# Mutating a minibinder against a Pseudomonas YbaY family lipoprotein

The target was a YbaY family lipoprotein from Pseudomonas, possibly just one domain of it: MHNDWYKYLDVEVLYMQRIGLPQGVTVSLDLNDVSQQDVAAKPLASQSVRTNGNVPIHFQLRYDPRVVDADLSYSLTARIELDGLLLFTNTTSYLVTLNGSQAKIMMVLQGSPLGFAAQL

The starting design was a 93-residue minibinder: GLPLSDAAVEETLRAIERVRDSPGKVAAYVHYFPASEVTEEQERRARRFLAGLSRDTLRRVAVDYFRIPGEEAEGKSSAELAALLLSKDVLAQ

Computed backbone of the complex, before any changes:
């Protein structure tokens, strides 16, 4: 008999600019404890995918509920990168409570400026 | 919209210069090249700048990031690769 201790956040990551992604991007999603002051701290849960596709990108982010305080808030960070260059990320906080009942989360990212390619 | 200023174009070319040794970063700038937002003169300026990057970098950008067949890319000069990468057919991908 297998017990599934893990819970999942159902997250879609997209942006509204009408431009596709280049080939070979990495899309990453991190779940962080907002009470920590050290931004270098390891996220509570993390997932990434290398893709040649376009948005939306769907994640089922797995986390261990046994290390979560149901009364605290946590945050999601999403990044789309190519070869270390940041293309899109969230510029707003995406706060979640991990109390076992979550609707699907839609994260709308904003583009990084690339000079004359300024994200529309 | 209005065309980009010449200063914005030059700022972008300086950014590409700083990453010239990374085909992926160069490819990102090329992928987002705003053909409808630049004048013909600005496009020629960008093309001449790209042609000054190493041929190997331009070939890697074309083949690895824009799906240009390797045999086709191998037969092209730096100037031809730069023109190809800024062409409407490549940018429409």
């Amino acid at each position: 008999m297998h017990n599934d201790w893990y819970k999942y956040l159902d997250v879609e990551v997209l942006y509204m600019q009408r431009i596709g992604l280049p080939q070979g991007v990495t899309v990453s999603l991190d779940l962080n404890d907002v009470s920590q002051q050290d931004v270098a701290a390891k996220p509570l849960a993390s997932q990434s995918v290398r893709t040649n596709g376009n948005v939306p990108i769907h994640f089922q982010l797995r986390y261990d509920p046994r290390v979560v305080d149901a009364d605290l808030s946590y945050s999601l960070t999403a990044r789309i990168e190519l070869d270390g260059l940041l293309l899109f990320t969230n510029t707003t906080s995406y706060l979640v409570t991990l109390n076992g009942s979550q609707a699907k989360i839609m994260m709308v990212l904003q583009g990084s400026p690339l000079g004359f390619a300024a994200q529309l | 919209g209005l065309p980009l200023s010449d200063a914005a174009v030059e700022e972008t070319l300086r950014a590409i210069e700083r990453v010239r040794d990374s085909p992926g970063k160069v490819a990102a700038y090329v992928h987002y090249f705003p053909a409808s937002e630049v004048t013909e003169e600005q496009e020629r300026r960008a093309r001449r700048f790209l042609a000054g990057l190493s041929r190997d970098t331009l070939r890697r950008v074309a083949v690895d990031y824009f799906r240009i067949p390797g045999e086709e890319a191998e037969g092209k000069s730096s100037a031809e690769l730069a023109a190809l990468l800024l062409s409407k057919d490549v940018l429409a991908q």

The binder sat mainly on its second helix. From there, Lys25, Tyr29 and Tyr32 met a hydrophobic patch formed by the target's Leu85, Leu87, Phe88, Leu114 and Ala117, while His31 lay against the target loop from Gly20 to Pro22. The binder's Leu4, Thr12, Phe33 and Pro34 gathered around target Phe116, and its Tyr65 and Arg67 reached target Leu82 and Gln23, respectively.

All structures and outcomes here were computed, with each verdict resting on a predicted interface and none on an experiment.

1. The first variant changed tyrosine 32 to leucine on the binder's second helix, where the ring had rested against target Leu87, Phe88, Leu114 and Ala117. It scored below the starting design. No reliable pose emerged, but a smaller, branched side chain probably could not span that broad patch.

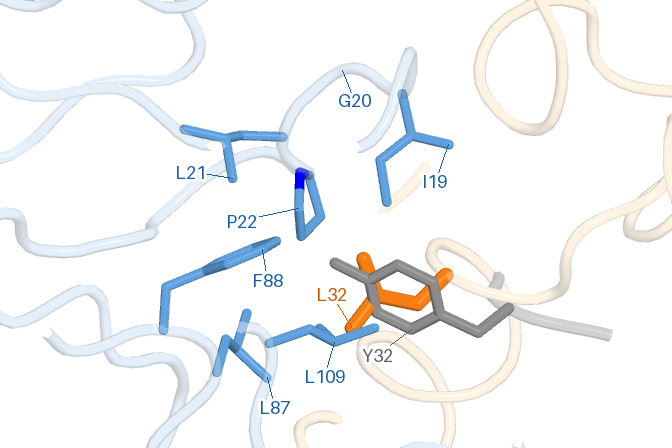
Tyrosine 32 to leucine near target Leu87, Phe88 and the Ile19 to Pro22 loop, with the old side chain gray, the new one orange and target residues blue. These views use one predicted model apiece and draw its polar contacts as dashes; the text goes by what most predictions agree on, which may be fewer bonds.

2. Histidine 31 to glutamine was paired with tyrosine 65 to leucine, on the fourth helix. The histidine had hydrogen-bonded to the target's Gly20 backbone and lain along Gly20 to Pro22, while the tyrosine touched target Leu82. The variant was predicted to bind more weakly. Its placement was uncertain, and losing either ring could have been responsible.

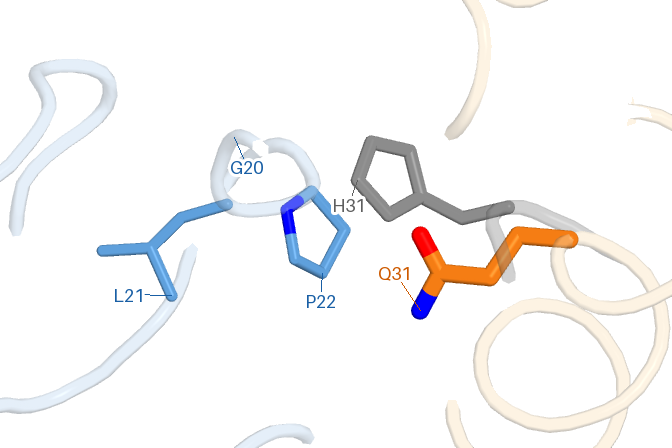
Histidine 31 to glutamine, overlaid on the earlier pose beside target Gly20, Leu21 and Pro22.

3. Next came leucine 4 to methionine and tyrosine 65 to serine, altering a loop residue that touched target Phe116 and the ring that met target Leu82. This pair scored below the running best and had no dependable pose. Serine offers little nonpolar surface to a leucine, though the methionine may also have contributed.

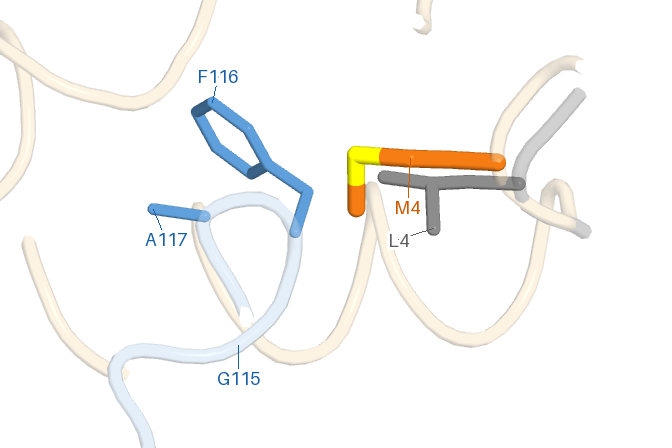
Leucine 4 to methionine, superimposed on the earlier pose near target Gly115, Phe116 and Ala117.

4. Serine 22 to glycine changed a loop residue that grazed target Asp83, and tyrosine 65 to phenylalanine took the hydroxyl off the ring against target Leu82. Predicted binding was weaker, again without a settled pose. The hydroxyl may have mattered, or glycine may have loosened the loop.

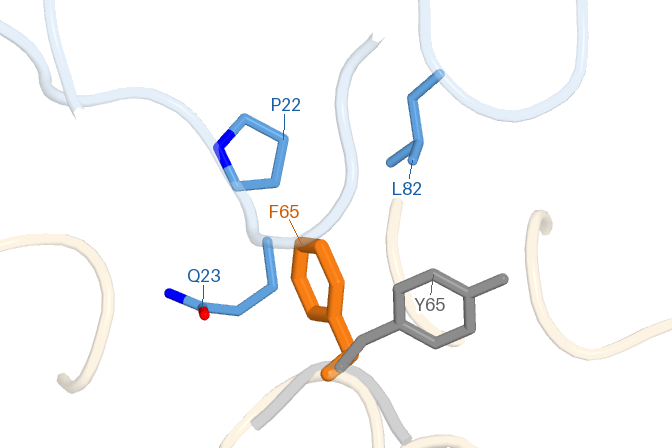
Tyrosine 65 to phenylalanine, laid over the earlier pose by target Pro22, Gln23 and Leu82.

5. Valine 19 to alanine trimmed a first-helix residue with no consistent target contact. The variant scored above the starting design and became the running best. The alanine also stayed clear of the target, but binder Lys25 gained a contact with target Asp83, and binder Tyr29 one with target Leu85. The effect was presumably indirect, perhaps through how the binder's helices settled together.

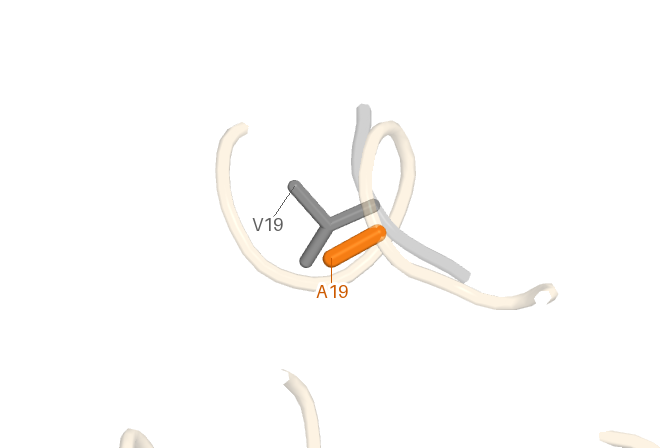
Valine 19 to alanine, with no target residue near enough to draw.

6. Two second-helix mutations followed, tyrosine 29 to phenylalanine and histidine 31 to phenylalanine. The tyrosine had touched target Leu85 and Leu114, and the histidine had met target Leu21 and Pro22 while hydrogen-bonding to the Gly20 backbone. The variant was predicted to bind more tightly, and both mutations were kept. In a shifted pose, Phe29 touched target Phe116, and Phe31 nestled among target Ile19, Leu21, Pro22, Leu87 and Phe88. The binder's first helix gained contacts with target Ala117 and Leu120, while its Tyr32 left target Leu87 and Leu114. Filling a hydrophobic pocket plausibly outweighed the lost hydrogen bond, although neither mutation was tested alone.

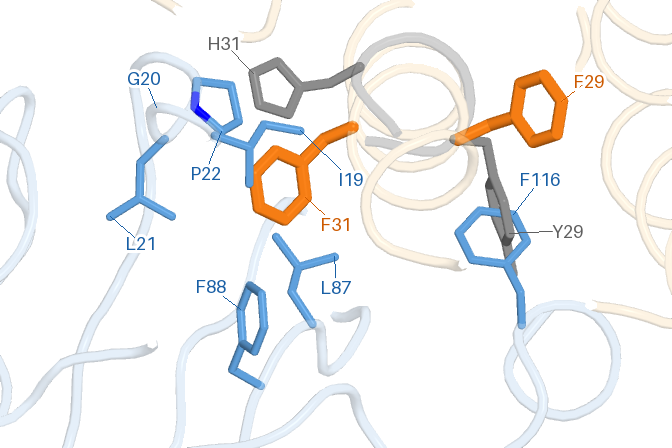
Histidine 31 and tyrosine 29 to phenylalanine, with target Ile19 to Pro22, Leu87, Phe88 and Phe116.

7. Arginine 18 to glutamate reversed a charge on the first helix, at a position with no lasting target contact. The variant scored level with the running best and was not adopted. Glutamate made no steady contact either, which probably explains the indifference.

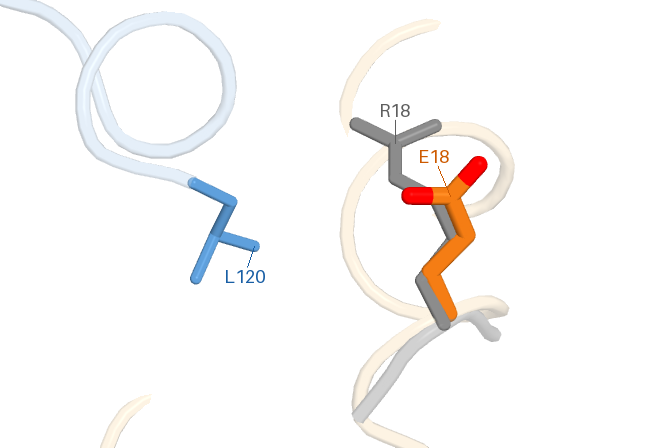
Arginine 18 to glutamate, with target Leu120.

8. Glycine 24 to histidine and proline 34 to leucine both lay on the second helix. The glycine had only brushed target Leu82 and Asp83, and the proline no longer touched the target consistently. The variant scored far above the running best and replaced it. His24 lay against target Asp83 and Leu85, and Leu34 reached target Ile19. Binder Tyr65 gained a hydrogen bond to target Asp83 as binder Ser22 and Lys25 lost theirs, and binder Ala28 and Tyr32 picked up target Leu85 and Pro113, respectively. The new side chains likely filled unused space and may have steadied the helix, but the credit cannot be divided.

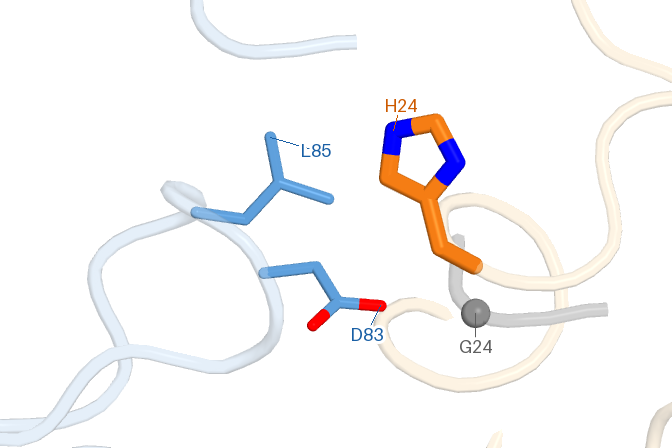
Glycine 24 to histidine beside target Asp83 and Leu85.

9. Phenylalanine 31 to threonine came with tyrosine 65 to valine. The phenylalanine had filled the pocket between the target's Ile19 loop and its Leu87 and Phe88, while the tyrosine touched target Leu82 and hydrogen-bonded to Asp83. Weaker binding was predicted. Thr31 only skimmed the pocket, and Val65 kept just the backbone hydrogen bond to target Gln23. Both replacements were probably too short, and new contacts near the binder's N-terminus did not compensate.

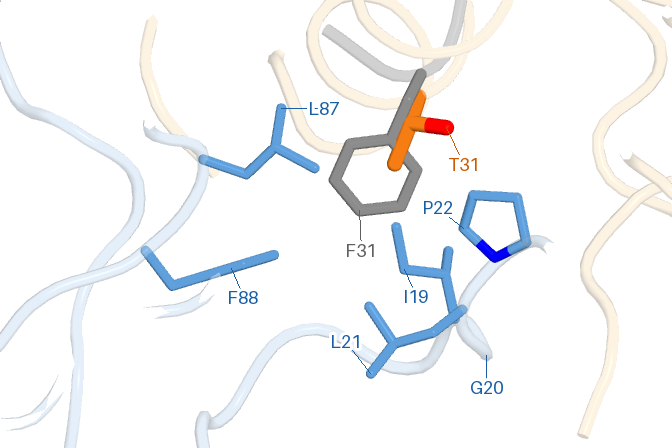
Phenylalanine 31 to threonine among target Ile19 to Pro22, Leu87 and Phe88.

10. Leucine 4 to phenylalanine and glutamine 93 to histidine changed opposite ends of the binder. The leucine now hardly reached target Pro113, whereas the glutamine touched target Ile19 and Gly20 and hydrogen-bonded to the Ile19 backbone. Predicted binding was essentially unchanged, so neither was kept. Phe4 remained marginal and His93 only grazed target Gly20, suggesting that the terminal hydrogen bond was worth little.

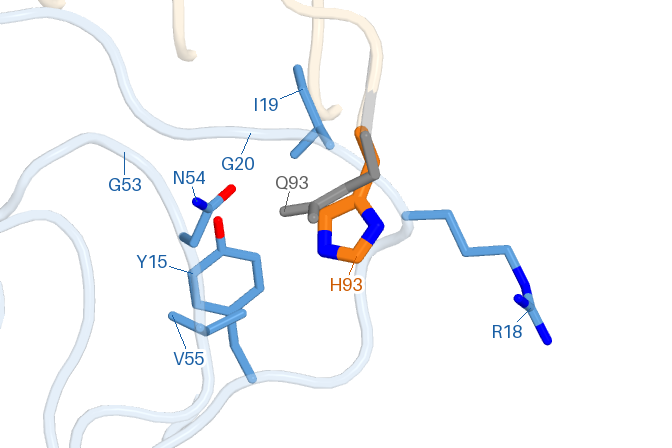
Glutamine 93 to histidine near target Ile19, Gly20 and Asn54.

11. Glutamate 11 to leucine, on the first helix, was combined with arginine 67 to proline, in a loop. The glutamate had touched target Ala117. The arginine had lain on target Pro22 and Gln23, hydrogen-bonding to the backbones of Leu21 and Asn52. The variant scored about the same as the running best, which stayed in place. Leu11 reached target Leu114 as well as Ala117, while Pro67 made no steady contact. Either the arginine contributed less than its contacts implied, or gains elsewhere masked its loss.

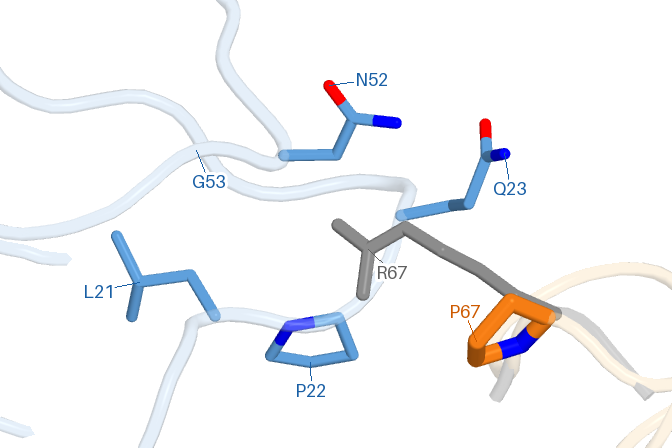
Arginine 67 to proline by target Leu21, Pro22, Gln23 and Asn52.

12. Glutamate 11 to alanine, on its own, shortened the side chain resting on target Ala117. It made no real difference to predicted binding and was set aside. Alanine scarcely reached Ala117, so neither that contact nor the charge seemed important.

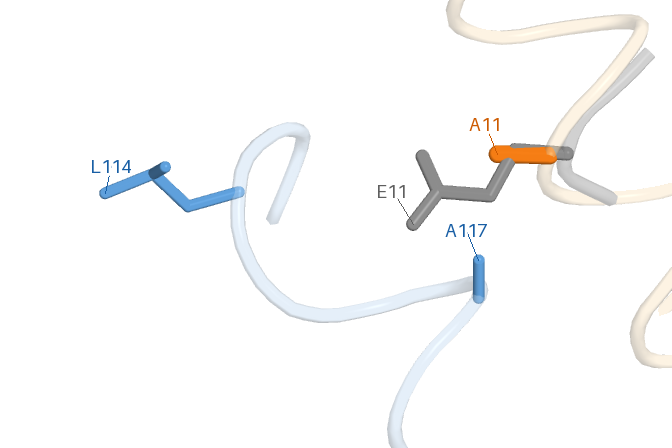
Glutamate 11 to alanine near target Leu114 and Ala117.

13. Glutamate 11 to leucine returned with glutamine 93 to aspartate, replacing the residues against target Ala117 and against target Ile19 and Gly20. The result was another approximate tie, and the running best stood. Leu11 again added target Leu114, while Asp93 lost the hydrogen bond and merely brushed target Gly20 and Asn54. Both positions appeared tolerant, which also made it less likely that Leu11 had hidden a large cost from Pro67.

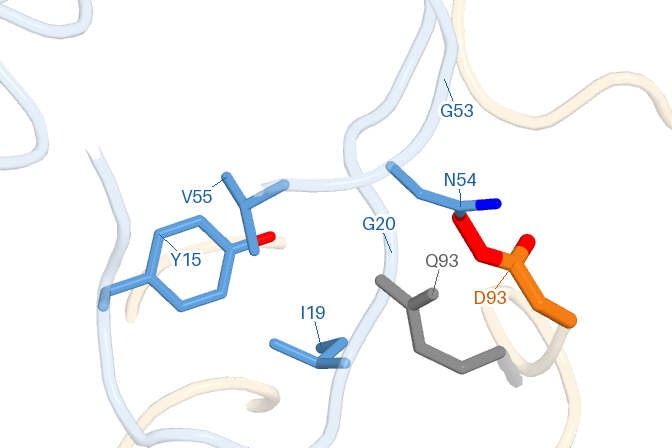
Glutamine 93 to aspartate near target Ile19, Gly20 and Asn54.

14. On the fourth helix, aspartate 64 to tyrosine accompanied tyrosine 65 to alanine. The aspartate had made slight contact with target Gln23, and the tyrosine had engaged target Gln23, Leu82 and Asp83. The variant scored below the running best. Tyr64 stayed peripheral, Ala65 retained only the backbone bond to target Gln23, and binder His24 lost target Leu85. A ring one position earlier apparently could not stand in for the original.

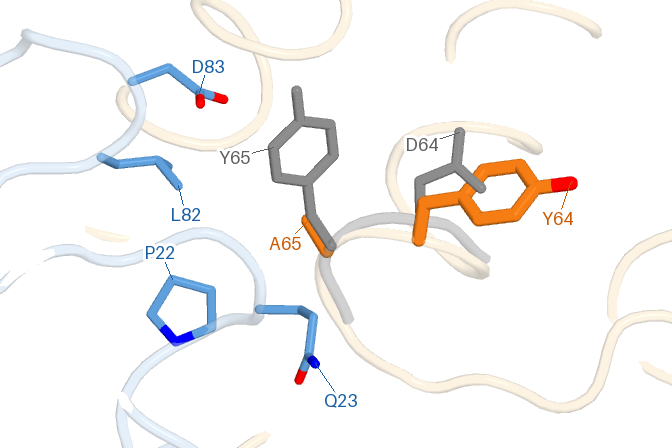
Tyrosine 65 to alanine and aspartate 64 to tyrosine, with target Pro22, Gln23, Leu82 and Asp83.

15. Tyrosine 32 to isoleucine was tried with tyrosine 65 to methionine. Tyr32 had touched target Pro113 and Phe116 and hydrogen-bonded to the Pro113 backbone, while Tyr65 met target Leu82 and Asp83. The variant was predicted to bind more weakly. Ile32 touched target Leu87 and Phe116, and Met65 kept target Leu82 and the Gln23 backbone bond, but the hydrogen bonds to Pro113 and Asp83 disappeared. Binder His24 and Ala28 also left target Leu85. Nonpolar bulk alone seemed insufficient at one or both sites.

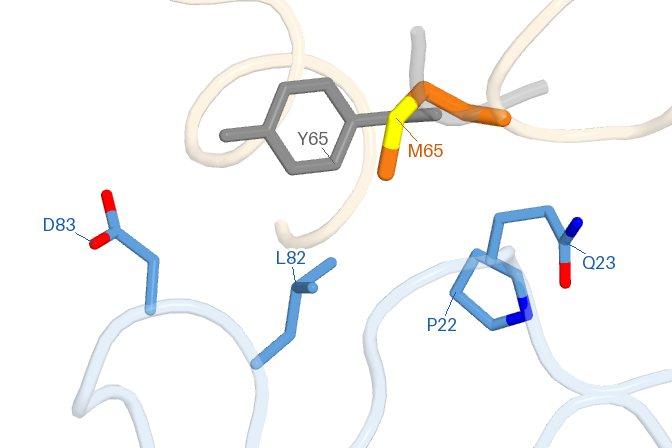
Tyrosine 65 to methionine beside target Pro22, Gln23, Leu82 and Asp83.

16. Alanine 27 to glutamate and phenylalanine 29 to tyrosine altered second-helix residues that only lightly touched target Leu82 and Phe116, respectively. This variant scored far below the running best. The pose moved, with Glu27 against target Pro22 and Leu82 and Tyr29 just reaching target Leu85, and the binder's first helix lost contacts with target Phe116 and Ala117. A carboxylate pressed against nonpolar residues is a plausible cause, though the restored hydroxyl may share the blame.

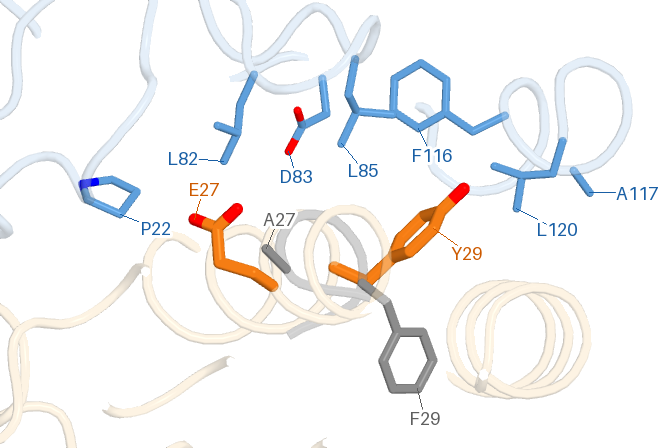
Alanine 27 to glutamate and phenylalanine 29 to tyrosine, with target Pro22, Leu82, Leu85 and Phe116.

17. Isoleucine 16 to methionine changed a first-helix residue resting on target Leu120. It scored on a par with the running best and was not retained. Methionine kept the contact, suggesting that either hydrophobic side chain could serve.

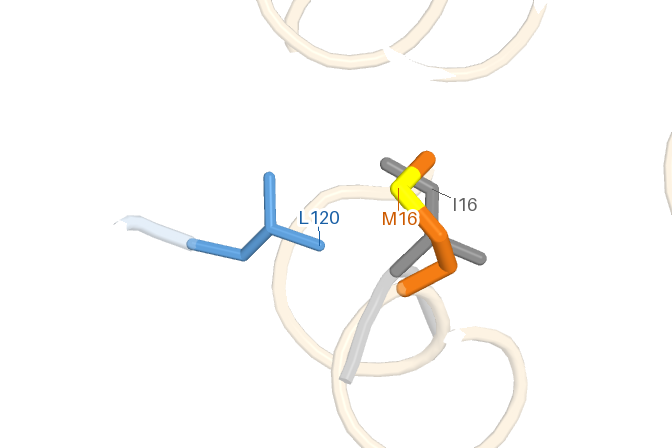
Isoleucine 16 to methionine against target Leu120.

The best design overall was variant 8, which carried Ala19, His24, Phe29, Phe31 and Leu34. It scored far above the start and had a confidently predicted interface.

Its sequence was: GLPLSDAAVEETLRAIERARDSPHKVAAFVFYFLASEVTEEQERRARRFLAGLSRDTLRRVAVDYFRIPGEEAEGKSSAELAALLLSKDVLAQ

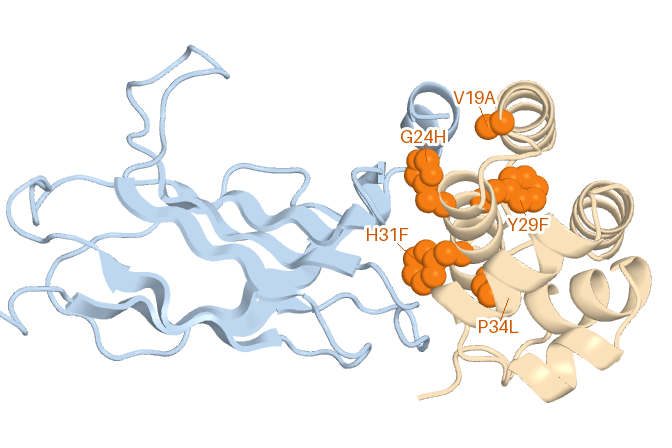
The final complex, with the target pale blue, the binder pale orange and the side chains that differ from the start as orange spheres.

For this target, the predictions favored a binder whose second helix covered the hydrophobic surface closely. That meant phenylalanine at 31 among target Ile19, Leu21, Pro22, Leu87 and Phe88, histidine at 24 against target Asp83 and Leu85, and leucine at 34 on target Ile19. Phenylalanine at 29 belonged to the favored set too, but all of these arrived in pairs, leaving their individual worth uncertain. Alanine at 19 helped without a steady contact of its own.

The predictions also favored tyrosine at binder positions 32 and 65, each combining a ring with hydrogen bonding. Tyr32 met target Pro113 and Phe116, and Tyr65 met target Leu82 and Asp83. Every variant replacing either scored lower, although position 65 was never changed alone. Binder positions 11, 16, 18 and 93 tolerated the mutations tried, as did 4 and 67 in the later design. The changes to avoid, on this computed evidence, were removing those tyrosines, shrinking Phe31, and pairing glutamate at 27 with tyrosine at 29.